Minibinder design against an Actinoplanes oxidoreductase

The target is an oxidoreductase from Actinoplanes, or possibly one domain of it. Its binding site combines hydrophobic side chains on strands and helices with surrounding loops that carry polar and charged groups.

Target sequence: MSALPPELRGLIETGPLAHLSTINANGSPQVSVIWIGVDGDDVVSGHLSWNAKLRNVERDPRVVLSFDARRQPGVFLAEHAVLRARAEIEPGEQAWELLDRLAKVYLAPDATFPAPRTSGWVIRYHVERIGGVGPWTSPA

Starting binder, a helical protein of 64 residues: MKEFEEKLRRKLKEKGVDYEKFSEWARKGFSRPDVKEKWISYLGMSDGPDAEVRFALLLLEIIF

This is the structural model for those sequences.
Amino acid sequence: MSALPPELRGLIETGPLAHLSTINANGSPQVSVIWIGVDGDDVVSGHLSWNAKLRNVERDPRVVLSFDARRQPGVFLAEHAVLRARAEIEPGEQAWELLDRLAKVYLAPDATFPAPRTSGWVIRYHVERIGGVGPWTSPA
Amino acid sequence: MKEFEEKLRRKLKEKGVDYEKFSEWARKGFSRPDVKEKWISYLGMSDGPDAEVRFALLLLEIIF
């Protein structure tokens, strides 16, 4: 998948709470709530601790993201996206910078991110399939 | 309420984050009606006396 459909990019930029699914060492699923952003044609998330989702991605890069759009007046079913992706981990202070930027989207434009500026991890999601219900899916 | 606050303090200490700064940041975000409505409705969180501290705990889990 070389480009994000404009409507999907738009949804991501509204700050939907995303559920990230990763694969545990024993093959069972692990799910967490994350913030997501767009960087070029990729989806990204930032994290300041080395945790289970990062350990899982390091071992097995296959992931799924799911997130909802706001319900629209007159629409029978709320739209949502399901992204199948391969994840890549990028260490550095850009994780803090991403989280500071996303805090303005998810909380408020005037929010000041309170965590100390430290090195963390960005997860970069190379999207392979786009599903769900909405204009980001092909009718046929 | 005290149980959630104690958990928040402990986790913030583990992460090296100032409790007062983090708590004020979370409170300011949660006090906005559009943010509060989104997070309570979207995540199924109840609006009760411990909502702010539970919101702060969720932010901590997202960030770290």
């Amino acid at each position: 998948m070389s480009a994000l459909p404009p409507e999907l990019r738009g949804l991501i930029e509204t700050g939907p709470l995303a559920h990230l699914s990763t694969i545990n060492a024993n093959g069972s699923p692990q799910v967490s709530v994350i913030w997501i952003g767009v960087d070029g044609d990729d989806v990204v998330s930032g994290h300041l601790s080395w945790n289970a989702k990062l350990r899982n991605v390091e071992r097995d890069p296959r992931v799924v993201l799911s997130f909802d759009a706001r319900r629209q007046p007159g629409v029978f079913l709320a739209e949502h996206a399901v992204l199948r992706a391969r994840a890549e981990i990028e260490p550095g202070e850009q994780a803090w910078e991403l989280l500071d930027r996303l805090a303005k989207v998810y909380l408020a434009p005037d929010a000041t991110f309170p965590a100390p500026r430290t090195s963390g991890w960005v997860i970069r999601y190379h999207v392979e399939r786009i599903g769900g219900v909405g204009p980001w899916t092909s009718p046929a | 309420m005290k149980e959630f606050e104690e958990k928040l303090r402990r986790k913030l200490k583990e992460k090296g984050v100032d409790y007062e700064k983090f708590s004020e940041w979370a409170r300011k975000g949660f006090s906005r009606p559009d943010v509060k409505e989104k997070w309570i409705s979207y995540l199924g969180m109840s609006d009760g006396p411990d909502a702010e501290v539970r919101f702060a705990l969720l932010l901590l889990e997202i960030i770290f």

All structures and binding outcomes here are computer predictions, not measurements. At the start, binder helix 2 lies against the target's Leu107 to Pro114 stretch, helix 3 covers target Leu17, and helix 4 and the C-terminus reach target Trp35 and Leu48. Each candidate is made from the working design, meaning the best so far, and compared with it. Mutations are always in the binder.

1. The binder is changed by Val35→Gly + Phe64→Asn, and the predicted result is a large impairment of binding. Binder Val35 in helix 3 originally touches target Leu107, while the terminal Phe64 rests on target Leu48 and Ser49. The candidate cannot be placed reliably on the target. Both mutations remove hydrophobic surface, and glycine can destabilize a helix, but their effects cannot be separated.

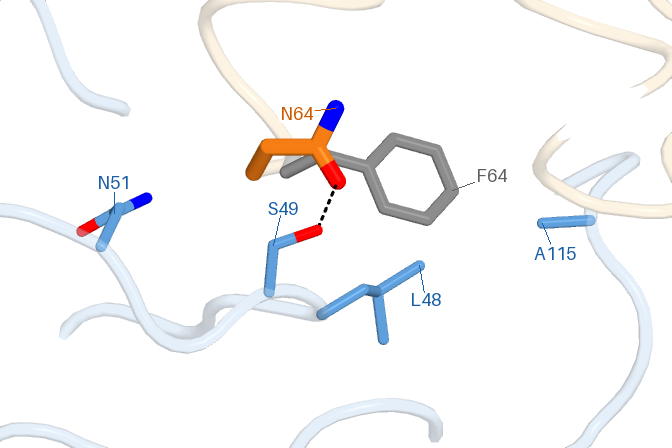
Phe64→Asn, with the old side chain in gray, the new one in orange, and target Leu48, Ser49, Asn51 and Ala115 in blue. In every panel, a dashed line is a polar contact in that particular model; the text follows the consensus of the predictions, so the two can differ.

2. Trp25→Phe + Ile63→Ala gives what is predicted to be a better binder than the working design. In helix 2, Phe25 gives up tryptophan's contact with target Trp35 and its hydrogen bond to the target Thr112 backbone. It keeps target Leu107, Phe113 and Pro114 and also nestles against Ala103, Ala111 and Thr112. In helix 4, Ala63 retains the backbone hydrogen bond with target Leu48 and the contact with Phe113, while its other packing shifts from Leu48 to Leu99. Binder Lys28 also gains a salt bridge with target Asp110. The smaller side chains may let the helices settle more snugly, though neither can be credited alone. Both mutations are carried forward.

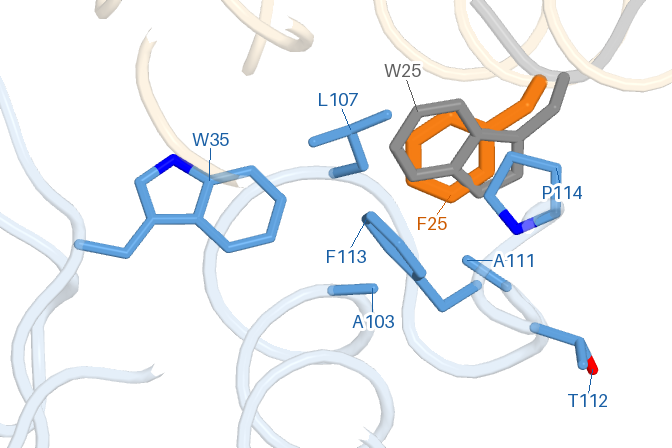
Trp25→Phe among target Trp35, Ala103, Leu107 and Ala111 to Pro114.

3. Per the model, Lys38→Tyr + Leu58→Ala probably boosts affinity for the target. Lys38 in helix 3 hydrogen-bonds to the backbone of target Thr14. Tyr38 bonds instead to the backbone of target Leu17 and lays its ring against Leu17 and Arg70. Position 58 in helix 4 makes no lasting contact in either form. Tyrosine's combination of packing and hydrogen bonding is a plausible source of the gain, but it is not tested alone. Both mutations join the working design.

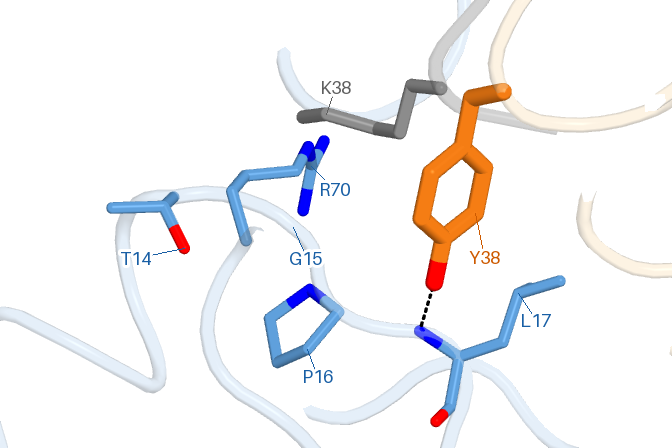
Lys38→Tyr beside target Thr14 to Leu17 and Arg70.

4. The next change is Phe25→Met + Ala63→His, and a severe impairment is predicted. No dependable bound structure emerges. Methionine removes the ring that sits among target Leu107, Phe113 and Pro114, and histidine puts a bulky polar group where alanine meets target Leu99 and Phe113. Either could spoil the fit.

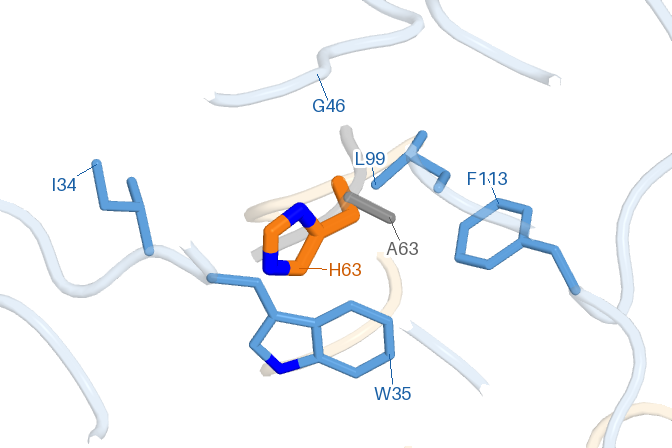
Ala63→His with target Ile34, Trp35, Gly46, Leu99 and Phe113.

5. With Val35→Arg, the candidate is expected to be a far poorer binder than the working design. This helix 3 position loses its hydrophobic contact with target Leu107 and brings a positive charge close to target Arg70. Other contacts rearrange, including the loss of binder Phe22 from target Pro114. Charge repulsion and lost packing are the likely causes, so Val35 stays.

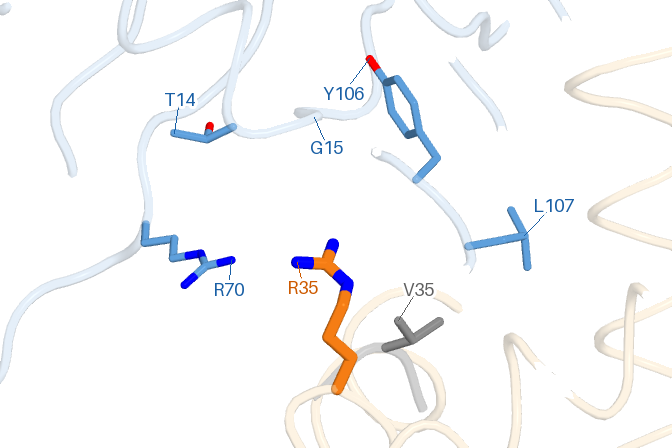
Val35→Arg near target Arg70, Tyr106 and Leu107.

6. According to the model, Val17→Leu probably lowers affinity. This binder residue lies in the loop after helix 1 and touches target Ala115 both before and after. The contacts do not explain the loss, and valine is kept.

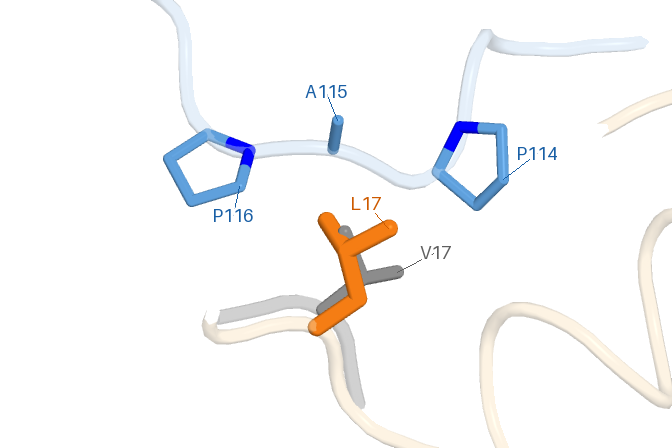
Binder Val17→Leu beside target Pro114, Ala115 and Pro116.

7. The binder is changed by Lys28→Arg, and what follows is a large drop in predicted binding. Both residues reach from helix 2 to form a salt bridge with target Asp110, but only lysine also lies against target Ala108 and Ala111. Keeping the charge is evidently not enough. Lysine's slimmer end may suit this loop better than arginine's broad guanidinium group.

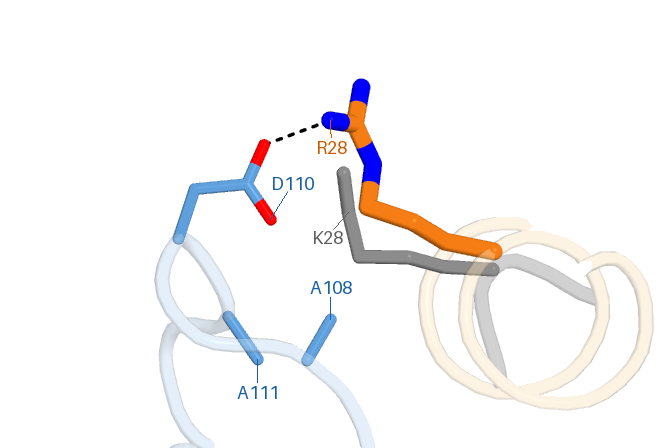
Lys28→Arg with target Ala108, Asp110 and Ala111.

8. Tyr42→Leu + Phe64→Ser is predicted to make a much poorer binder than the working design. In helix 3, Leu42 still touches target Leu17 but loses tyrosine's packing and hydrogen bond with target His19. Ser64 keeps the backbone bond to target Asn51 and adds backbone bonds with Leu48 and Ser49, where the phenyl ring previously packed. The added bonds apparently cannot make up for the lost aromatic contacts, although either mutation could dominate.

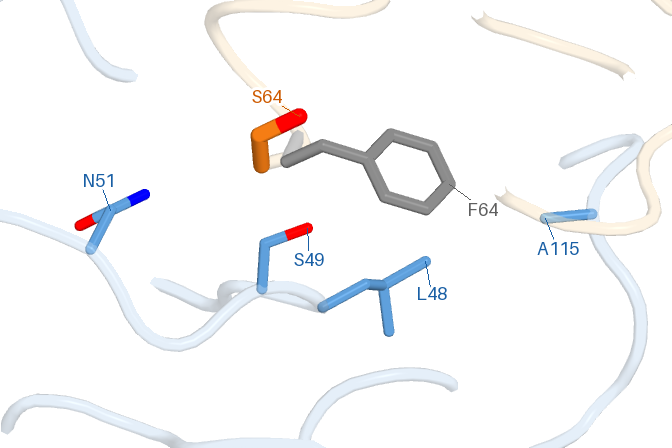
Phe64→Ser with target Leu48, Ser49, Asn51 and Ala115.

9. Per the model, Phe22→Tyr + Ala63→Leu probably lowers affinity sharply. The candidate has no trustworthy placement, so its contacts are unknown. Phe22 in helix 2, which rests on target Pro114, acquires a hydroxyl, and position 63 grows beside target Leu99 and Phe113. Crowding at 63 is possible, but the starting design accommodates the equally large isoleucine, so shape or the new hydroxyl may also matter.

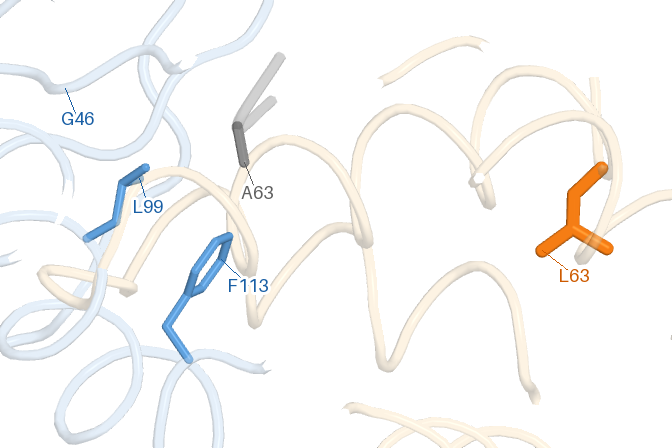
Ala63→Leu, overlaid on the working design's pose, with target Gly46, Leu99 and Phe113.

10. The binder receives Glu6→Lys + Lys13→Glu, with no net effect on predicted binding. Neither helix 1 position holds a contact with the target before or after its charge is reversed. Packing elsewhere shows both gains and losses, and the mutations are not kept.

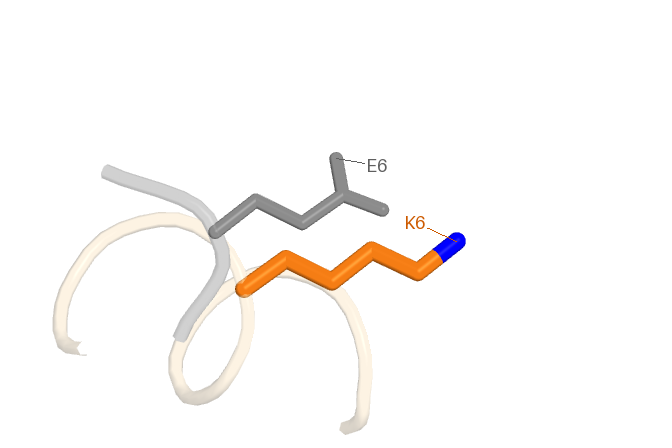
Glu6→Lys, with no target residue near enough to draw.

11. Tyr42→Gln yields a candidate expected to bind better than the working design. The residue leaves target Leu17 and His19, hydrogen-bonds to the backbone of target Ala69 and Arg71, and lies along Arg70. Binder Leu43 regains a contact with target Leu17, while binder Arg32 and Phe55 no longer pack against target Leu107. A flexible, neutral amide can both donate and accept hydrogen bonds, which plausibly suits this loop's backbone. Gln42 is carried forward.

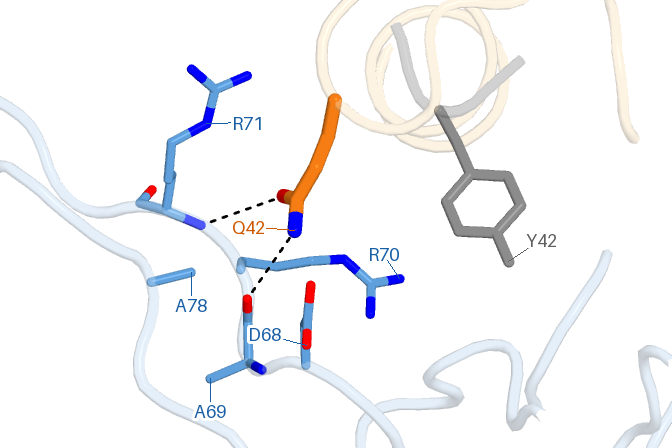
Tyr42→Gln, with the earlier binder overlaid on the candidate's pose, beside target Asp68 to Arg71 and Ala78.

12. In the model, Phe4→Leu + Trp39→Tyr probably leaves affinity about the same. Position 4 in helix 1 stays out of the interface. In helix 3, Tyr39 covers target Leu17 as tryptophan does and adds a hydrogen bond to target Trp35. Binder Gln42 trades its loop contacts for target Leu17, and binder Val35 and Phe55 pick up target Leu107. These gains and losses may cancel. The working design is unchanged.

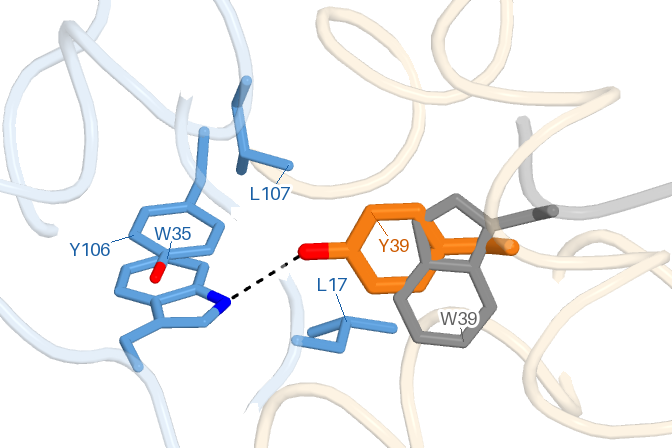
Trp39→Tyr with target Leu17, Trp35, Tyr106 and Leu107.

13. The binder is changed by Glu6→Lys + Gln42→Lys, and predicted binding is impaired. Position 6 again makes no lasting contact. Lys42 forms a salt bridge with target Asp68 and touches Leu17, but forfeits the backbone bonds to target Ala69 and Arg71 and the packing along Arg70. The salt bridge may not repay the cost of placing a positive charge near a loop bearing arginines.

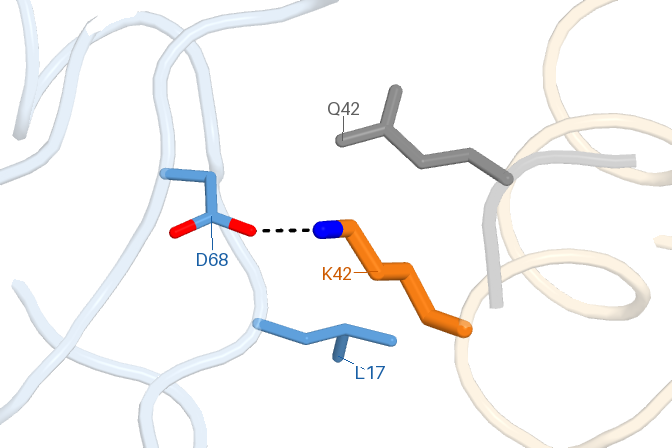
Gln42→Lys, with the earlier binder overlaid on the candidate's pose, near target Leu17 and Asp68.

14. Tyr38→Gln + Ala63→Lys is computed to give a far poorer binder than the working design. The model finds no convincing bound arrangement. The tyrosine that bonds to the target Leu17 backbone and leans on Arg70 is gone, and a long, charged side chain replaces alanine next to target Leu99 and Phe113. Burying that charge would probably be costly, though the pair does not isolate it.

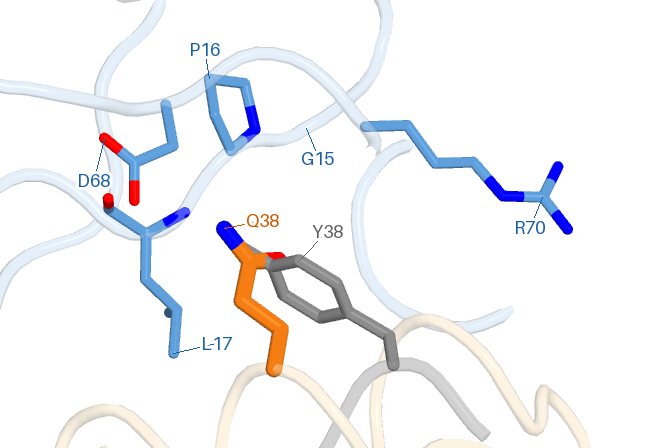
Tyr38→Gln with target Gly15 to Leu17, Asp68 and Arg70.

15. Per the model, Ser41→Glu + Gln42→Lys probably reduces affinity. Ser41 in helix 3 only grazes target Arg71, and Glu41 finds no stable partner despite its opposite charge. Lys42 again exchanges the loop contacts for a salt bridge with target Asp68. The similar result in candidate 13 points to lysine as the likely cause.

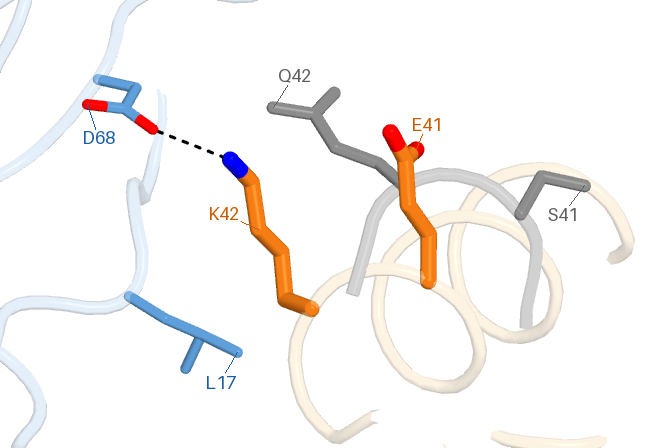
Gln42→Lys + Ser41→Glu, with the earlier binder overlaid on the candidate's pose, near target Leu17 and Asp68.

16. The binder is changed by Ala63→Val, and weaker binding is predicted. Valine still meets target Leu99 and Phe113 and also reaches Trp35, but loses the backbone hydrogen bond with target Leu48. Neighbouring binder Phe64 gains one with target Ser49, suggesting that the end of helix 4 shifts. Isoleucine keeps the Leu48 bond in the starting design, so the effect of branching probably depends on the surrounding interface. Alanine stays.

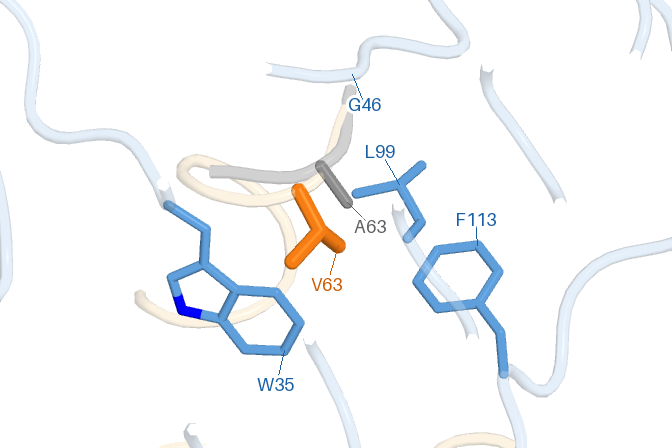
Ala63→Val with target Trp35, Gly46, Leu99 and Phe113.

The best design overall is candidate 11, which carries Trp25→Phe + Lys38→Tyr + Tyr42→Gln + Leu58→Ala + Ile63→Ala. It is predicted to bind far better than the starting design, and its interface is modelled with confidence.

Final sequence: MKEFEEKLRRKLKEKGVDYEKFSEFARKGFSRPDVKEYWISQLGMSDGPDAEVRFALALLEIAF

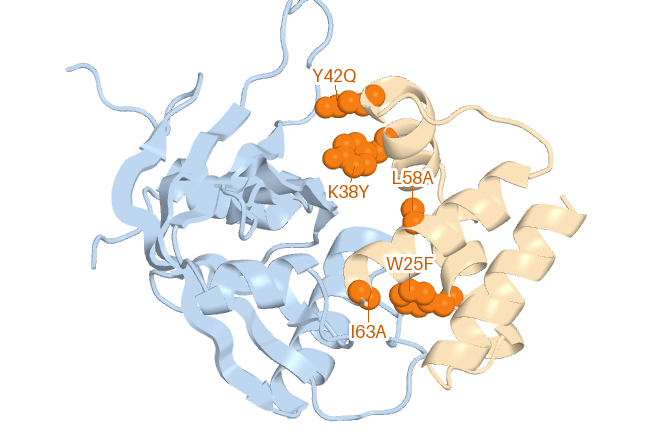
The whole final complex, with the target in pale blue, the binder in pale orange, and side chains that differ from the start as orange spheres.

The predictions favor a closely fitted hydrophobic centre. Binder Phe25 sits among target Ala103, Leu107, Phe113 and Pro114, and a small Ala63 meets target Leu99 and Phe113 while its backbone pairs with Leu48. Binder Leu59 and Ile62 cover target Trp35, though neither is varied. Binder Phe22 and Phe64 add aromatic packing on target Pro114 and Leu48 respectively, but their replacements are tested only in pairs. Either tryptophan or tyrosine appears acceptable at binder position 39, over target Leu17.

Around that centre, the predictions favor lysine at binder position 28, facing target Asp110, and neutral hydrogen-bonding side chains, Tyr38 and Gln42, that reach the target backbone near Arg70. They disfavor arginine at binder positions 28 and 35, leucine at 17, valine at 63 and probably lysine at 42. Histidine, leucine and lysine at 63 each appear in a pair of mutations that fares very poorly, so alanine is the best-supported choice there.